Mutating a nanobody against the metalloprotease SPCC1442.07c

The target is the ubiquitin and WLM domain-containing metalloprotease SPCC1442.07c of Schizosaccharomyces pombe.

Target sequence: GSIYTFNELVVLDYPHKDRALRYLERLRDDTGIKKIMDSHRWTVPLLSEMDPAEHTRHDSKTLGLNHNQGAHIELRLRTDRYDGFRDYKTVKSTLIHQLTHNVHGEHDSSFWELFRQLTKEADAADLL

Starting nanobody, numbered sequentially along the chain: QVQLQESGGGLVQAGGSLRLSCAASGSIDNIKSMGWYRQAPGKQRELVAVILYGRLVYADSVKGRFTISRDNAKNTVYLQMDSLRPEDTAVYYCNADLRSPDIDGYWGQGTQVTVSS

Folding the sequences together gives this model.
């Protein structure tokens, strides 16, 4: 397989953790995600489930984090009740958002331009 | 502010062992995870081992040979590297990720591990 991928997938010890792992595997193996990872030559050493209890006490809930320009990406997979999972399209869009942070740290116009480009690339790959 | 002090690298024969240490000091309350990544010349940085949410995570290439552990009293993580191979040759970087969003974590300066055949 391509070296431009997510090398280690980690989920937390909550109910349905096998489903959480399959969720991360689905994202890693997603045709659109694979396309943008290859095109931009990105390797993410660690992709993990974000602890559902973290980052929930502010005005909004954080859906993903990018640590150190892609060394570790976290994604919120679960709903507030921890026994359900968020919509795939939403989580995939969040992953693309976090991958954009490999290049742009701030949410300026360059960030949003790259985010839109990556989304288009992923969508185009899905249609093929 | 977090400072990371690495030690333990060096030159070793294949089949040998080394133990890396990484002590964290400063504003350590905000640390979420600690561990090691490595990078060989011309290659991408890769995860070696990390303690994340109390879970020990290893790259497949080191499972069974490397052991990560933590001394909470000293805020120090250790990487015991056994059965070393020439392909383990790399600069090993200690990393500490923070609980706070949008703040990059901290990296040590790196320590060279060279495994001769």
């Amino acid at each position: 397989g391509s070296i431009y991928t997510f090398n280690e997938l980690v989920v937390l010890d909550y109910p349905h953790k096998d489903r959480a792992l399959r969720y991360l595997e689905r994202l890693r193996d997603d045709t659109g995600i694979k396309k943008i990872m290859d095109s931009h030559r990105w390797t993410v050493p660690l992709l993990s489930e974000m602890d559902p209890a973290e980052h929930t006490r502010h005005d909004s809930k954080t859906l993903g984090l990018n640590h150190n320009q892609g060394a570790h990406i976290e994604l919120r997979l679960r709903t507030d009740r921890y026994d359900g999972f968020r919509d795939y399209k939403t989580v995939k869009s969040t992953l693309i958002h976090q991958l954009t942070h490999n290049v742009h740290g701030e949410h300026d116009s360059s960030f949003w331009e790259l985010f839109r480009q990556l989304t288009k690339e992923a969508d185009a790959a899905d249609l093929l | 502010q977090v400072q990371l002090q690495e030690s333990g690298g060096g030159l070793v024969q294949a089949g040998g062992s080394l133990r890396l240490s990484c002590a964290a000091s400063g504003s350590i309350d905000n640390i979420k995870s600690m561990g090691w990544y490595r990078q060989a010349p011309g290659k991408q940085r890769e995860l070696v081992a990390v303690i994340l949410y109390g879970r020990l995570v290893y790259a497949d290439s080191v499972k069974g040979r490397f052991t990560i552990s933590r001394d909470n009293a000293k805020n120090t993580v250790y990487l015991q590297m056994d059965s070393l191979r020439p392909e383990d040759t790399a600069v090993y970087y200690c990393n500490a990720d923070l609980r706070s969003p949008d703040i990059d974590g901290y990296w040590g300066q790196g320590t060279q591990v060279t495994v001769s055949s």

Every structure and outcome here is a computed prediction, and nothing has been measured.

1. The first design puts leucine in place of Asp97, a CDR3 residue that lies against the target's His67 and hydrogen-bonds to its Asn68 and His72. Predicted affinity is higher, and this becomes the incumbent. Leucine keeps only the His67 contact, while binder Lys63 and Arg99 gain salt bridges to target Glu8 and Asp51. Covering the histidine with a nonpolar side chain probably costs less than stripping water from a carboxylate.

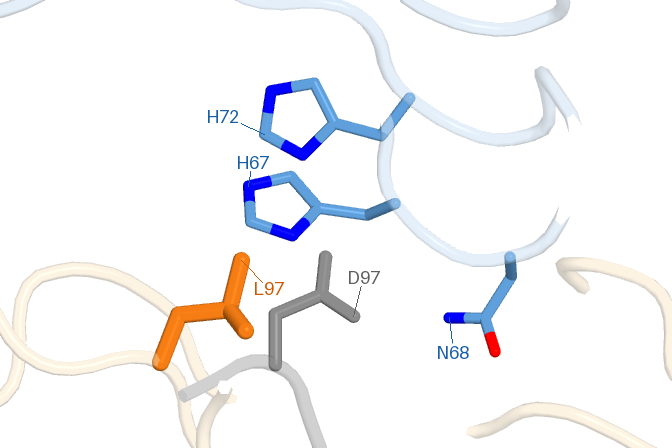
Leucine in place of Asp97 near target His67, Asn68 and His72, with the old side chain gray, the new one orange and target residues blue. Dashes in these pictures mark polar contacts in a single prediction; the description keeps to bonds found in a majority of the models.

2. Threonine goes in place of Leu97, which rests on the target's His67. The mutation is computed to be unfavorable. Threonine still reaches His67, but the salt bridge from binder Lys63 to target Glu8 disappears. A shorter, more polar residue likely covers the ring less well.

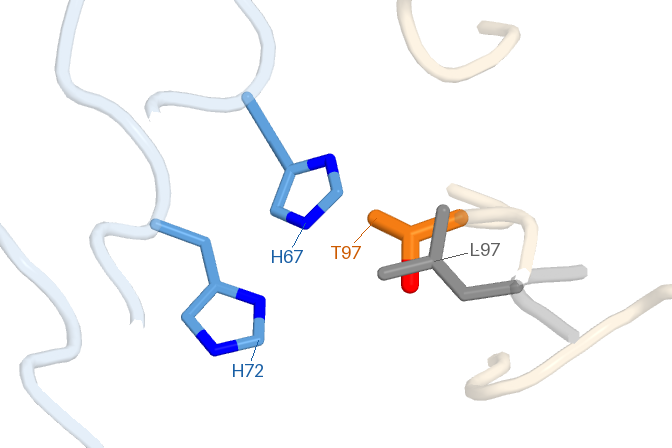
Threonine in place of Leu97, with target His67 and His72.

3. In CDR1, this design has tyrosine in place of Lys32, which forms salt bridges with the target's Glu54 and Glu74. It is less likely to bind, by the model. Tyrosine touches and hydrogen-bonds to Glu74 alone, and binder Arg99 loses its bridge to target Asp51. A neutral ring seems a poor substitute for a cation between two carboxylates.

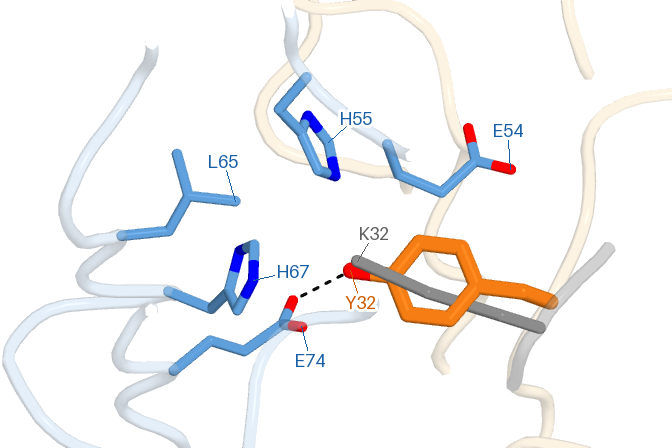
Tyrosine in place of Lys32, with target residues including Glu54 and Glu74.

4. Next comes histidine in place of Lys32, the partner of those same two glutamates. Predicted affinity is much lower. Histidine only grazes target Glu74, the nanobody shifts, and the bridges from binder Lys63 and Arg99 also break. Short and mostly uncharged, histidine presumably offers neither the reach nor the charge this spot needs.

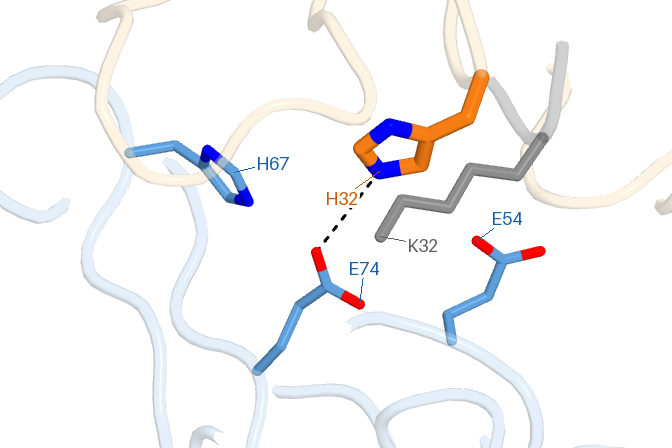
Histidine in place of Lys32, with target Glu54, His67 and Glu74.

5. CDR2 receives threonine in place of Arg55, which leans on the target's Val10. Predicted affinity is essentially unchanged, and the incumbent stays. Threonine makes the same contact, suggesting that arginine's charge contributes little here.

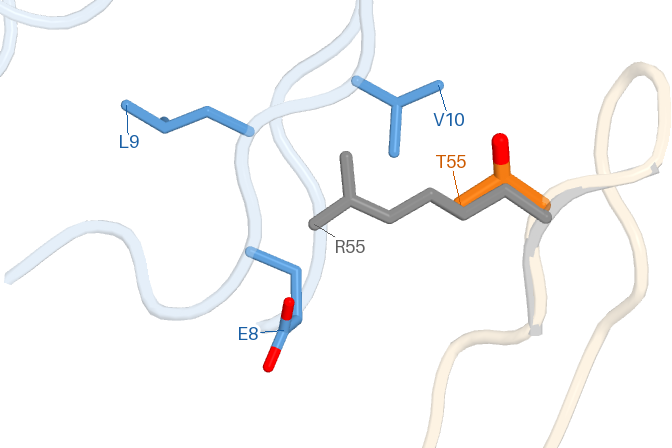
Threonine in place of Arg55, with target Glu8, Leu9 and Val10.

6. Two mutations come together: alanine in place of Lys32, which pairs with target Glu54 and Glu74, and isoleucine in place of Val57, a CDR2 residue against target Glu8 and Leu46. The design is far less likely to bind, by the model, which cannot place it reliably enough to read contacts. Losing the lysine fits the earlier results at that position, but the isoleucine may also contribute.

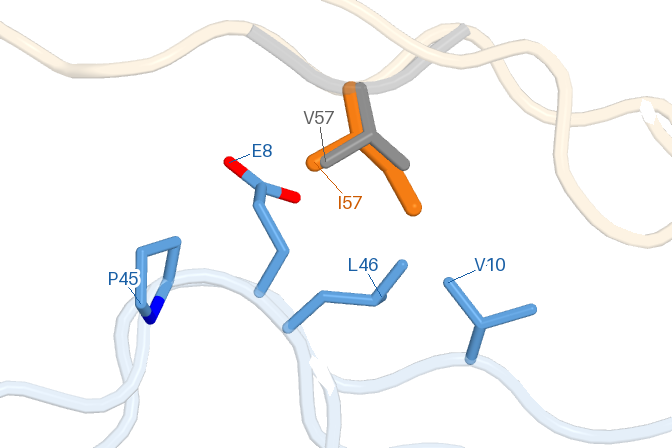
Isoleucine in place of Val57, overlaid on the earlier design's pose, with target Glu8, Val10, Pro45 and Leu46.

7. With lysine in place of Leu97, a charge goes where leucine meets the target's His67. This is computed to be strongly unfavorable. Lysine touches both His67 and His72, but binder Leu52 loses His72, and binder Lys63 loses its bridge to target Glu8. The histidines apparently suit a nonpolar neighbor better than a charge of either sign.

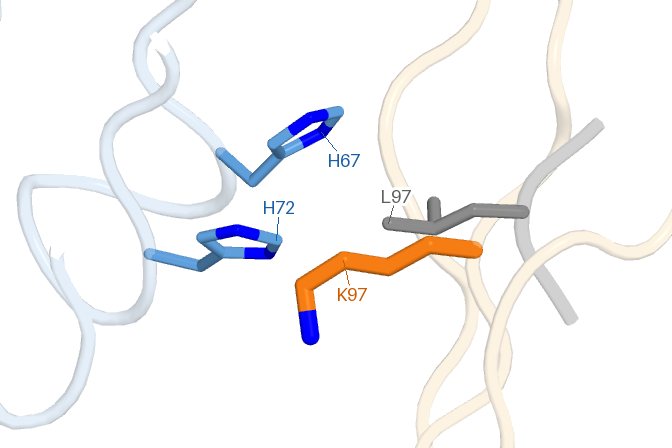
Lysine in place of Leu97, with target His67 and His72.

8. This design combines lysine in place of Arg55, which touches target Val10, with proline in place of Leu56, which has no lasting target contact. Predicted affinity rises, and both mutations pass into the new incumbent. Lys55 hydrogen-bonds to the backbone of target Val11, while Pro56 stays clear of the target. The hydrogen bond may help, or proline may stiffen CDR2; their effects cannot be separated.

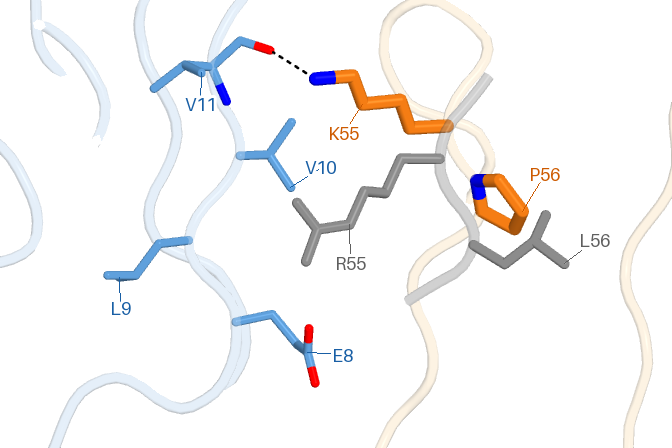
Lysine in place of Arg55 and proline in place of Leu56, with target Glu8, Leu9, Val10 and Val11.

9. In CDR3, arginine goes in place of Ser100, which just brushes the target's His55. The model makes this design less likely to bind. Arginine finds no stable partner, and the pose moves, taking binder Val57 off target Glu8 and Leu46 and binder Tyr37 off target Asn68. The larger residue may disturb the loop.

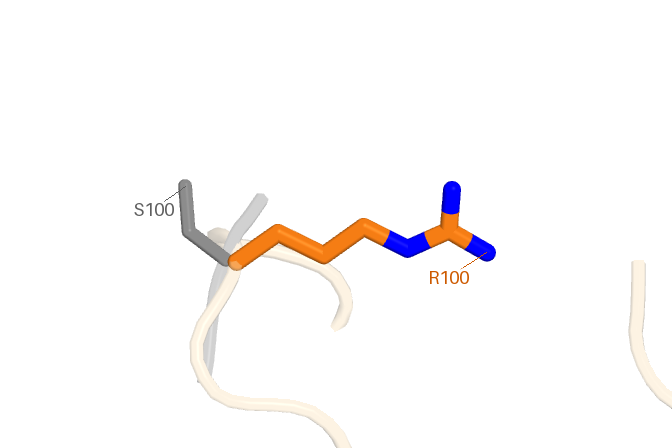
Arginine in place of Ser100, with the old binder overlaid on the new pose and no target residue near enough to draw.

10. Here we have tyrosine in place of Asp29, a CDR1 residue with no persistent contact with the target. Predicted affinity is lower. Tyrosine makes none either, though binder Arg99 comes off target Glu54. The contacts do not really explain the result.

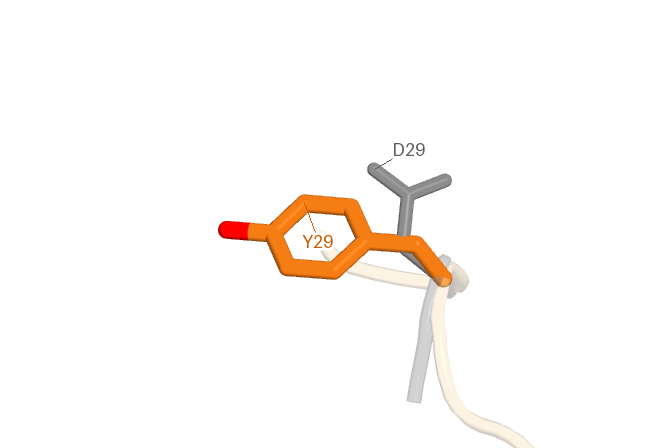
Tyrosine in place of Asp29, with the old binder overlaid on the new pose and no target residue in range.

11. Late in CDR3, the design takes glutamine in place of Gly105, which has no regular contact in the incumbent. The mutation is computed to be favorable and is carried forward. Glutamine hydrogen-bonds to the target's Asn68, and framework Tyr37 now does so too, besides settling against target Ala71. A neutral amide, able to donate and accept hydrogen bonds, is a plausible match for asparagine.

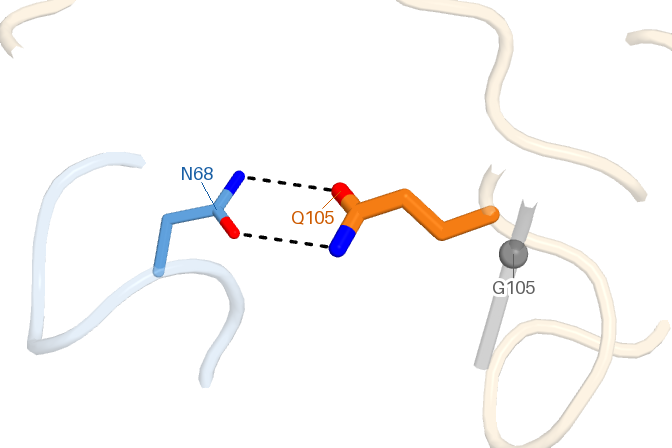
Glutamine in place of Gly105, with target Asn68.

12. This design has isoleucine in place of Leu52, a CDR2 residue nestled against the target's Val10, Leu46 and His72. Predicted affinity hardly moves, so leucine stays. Isoleucine keeps only Val10, while binder Asp104 gains a hydrogen bond to target His67, which may offset the lost packing.

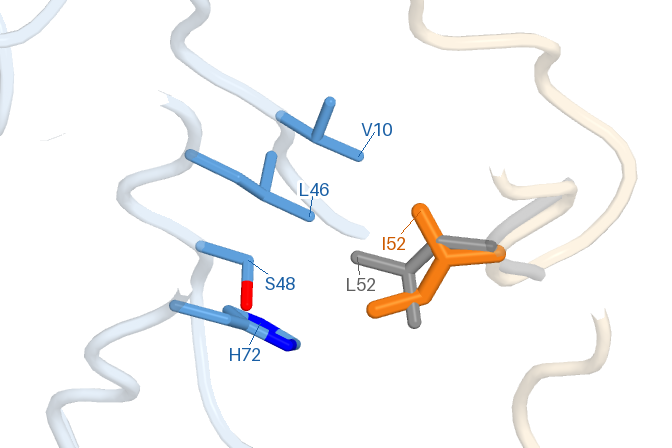
Isoleucine in place of Leu52, with target Val10, Leu46, Ser48 and His72.

13. CDR3 gets asparagine in place of Arg99, which bridges to target Asp51 and lies against Glu54, and threonine in place of Pro101, which has no steady partner. The pair is computed to be very unfavorable. Asn99 keeps only the Glu54 contact, Thr101 skims target His55 and Thr56, and both hydrogen bonds to target Asn68 vanish. Removing a cation from this acidic patch is a likely cause, though neither mutation is tested alone.

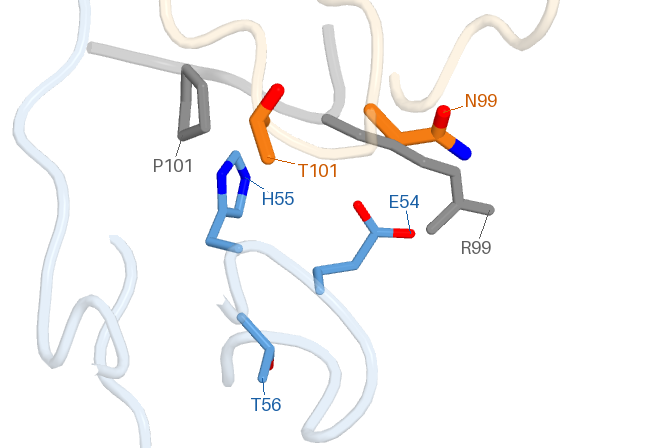
Asparagine in place of Arg99 and threonine in place of Pro101, with the old binder overlaid on the new pose, near target Glu54, His55 and Thr56.

14. Leucine returns in place of Pro56, which is out of contact, alongside aspartate in place of Gln105, which hydrogen-bonds to target Asn68. Predicted affinity falls sharply. Leu56 remains unengaged, Asp105 bonds to target His67 instead, and binder Tyr37 also loses its bond to Asn68. Aspartate is shorter and cannot donate a hydrogen bond, which may matter, but so may losing the proline.

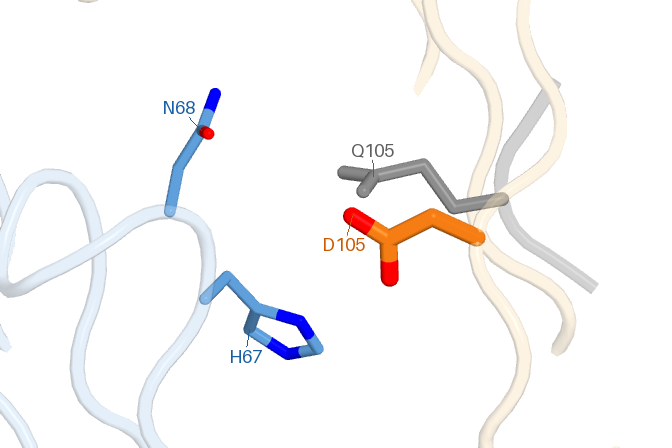
Aspartate in place of Gln105, with target His67 and Asn68.

15. The mutations here are lysine in place of Pro101 and arginine in place of Asp102, two CDR3 residues without stable target contacts. By the model, the design is about as likely to bind as the incumbent, which stays. Lys101 touches target Thr56 and Arg102 finds no partner, so positive charge without an acid to pair with seems to add little.

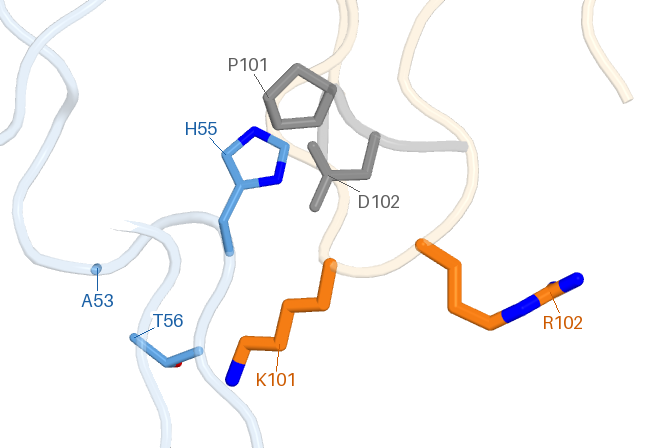
Lysine in place of Pro101 and arginine in place of Asp102, with the old binder overlaid on the new pose, near target Ala53, His55 and Thr56.

16. This design has glutamate in place of the unengaged Pro101. The mutation is computed to be roughly neutral and is not kept. Glutamate only glances off the target's His55 and Thr56, as would fit a peripheral position that tolerates either charge.

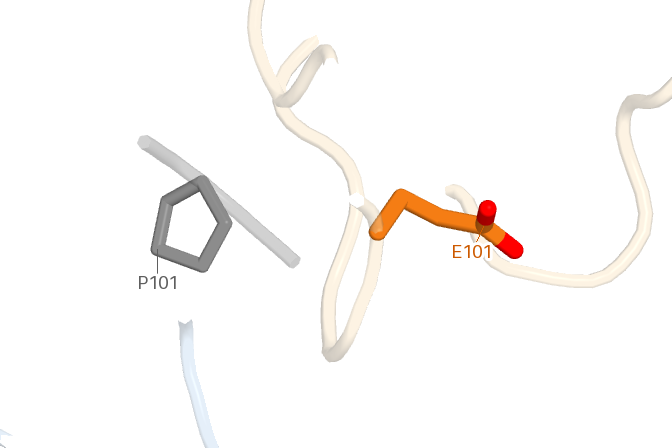
Glutamate in place of Pro101, with the old binder overlaid on the new pose and no target residue close enough to show.

17. Phenylalanine in place of Tyr53, a CDR2 residue on target Leu12, is paired with aspartate in place of Leu97, which covers target His67. The design is much less likely to bind, by the model. Phe53 keeps Leu12, whereas Asp97 makes only faint contact with target His67 and His72. The first design points to the aspartate as a cause, although the missing hydroxyl may add to the loss.

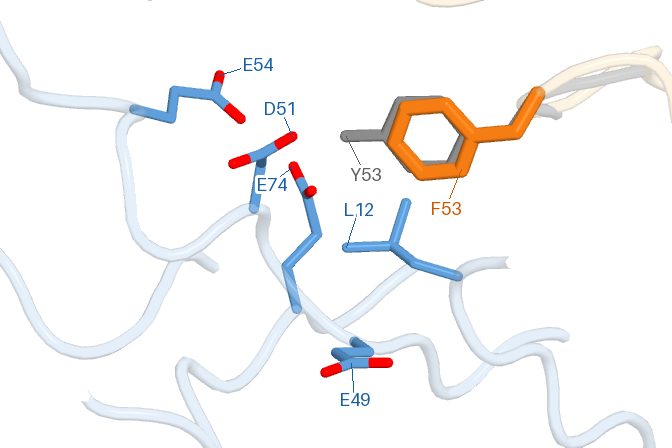
Phenylalanine in place of Tyr53, with target Leu12, Glu49, Asp51, Glu54 and Glu74.

18. This design puts isoleucine in place of Met34, a CDR1 residue off the interface, and threonine in place of Leu97, the partner of target His67. Predicted affinity is far lower. Neither new residue holds a contact, the pose shifts, and binder Arg99 leaves target Glu54. Threonine alone was already computed to be unfavorable, and isoleucine may compound that by altering the nanobody's core packing.

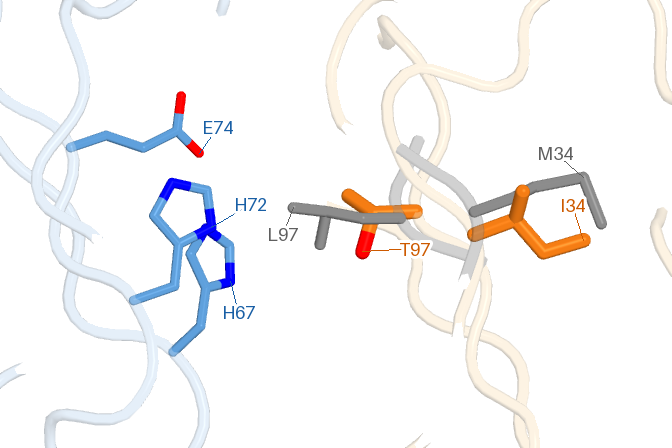
Threonine in place of Leu97 and isoleucine in place of Met34, with target His67, His72 and Glu74.

The best design overall is design 11, which carries Lys55, Pro56, Leu97 and Gln105. Its predicted affinity is much higher than the starting nanobody's, and its interface is modelled with confidence.

Its sequence: QVQLQESGGGLVQAGGSLRLSCAASGSIDNIKSMGWYRQAPGKQRELVAVILYGKPVYADSVKGRFTISRDNAKNTVYLQMDSLRPEDTAVYYCNALLRSPDIDQYWGQGTQVTVSS

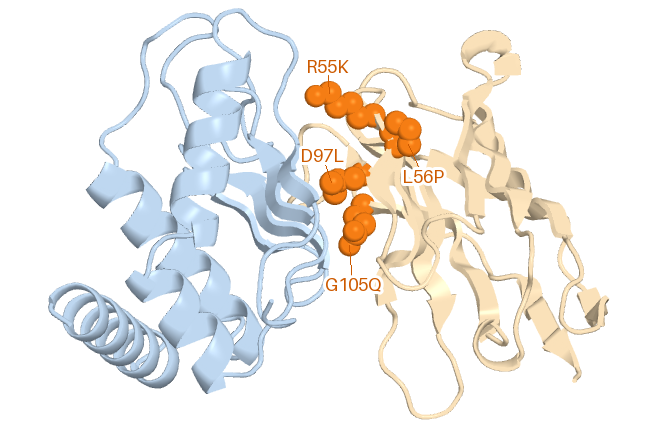
The final complex, with the target pale blue, the binder pale orange and side chains that differ from the start as orange spheres.

The predictions favor long, positively charged side chains facing this target's acids: binder Lys32 between Glu54 and Glu74, Arg99 at Asp51 and Lys63 at Glu8. They favor leucine at binder position 97 over target His67, and glutamine at 105, joining framework Tyr37 and Trp107 around target Asn68. In CDR2, Leu52, Tyr53 and Val57 supply largely nonpolar cover for target Val10, Leu12, Leu46 and His72, with Lys55 and Pro56 supported only as a pair.

The predictions argue against replacing Lys32 with a neutral residue, putting a charged or small polar residue at 97, or introducing arginine at 100 or tyrosine at 29. Binder position 101 appears tolerant, but charge added there brings no predicted gain.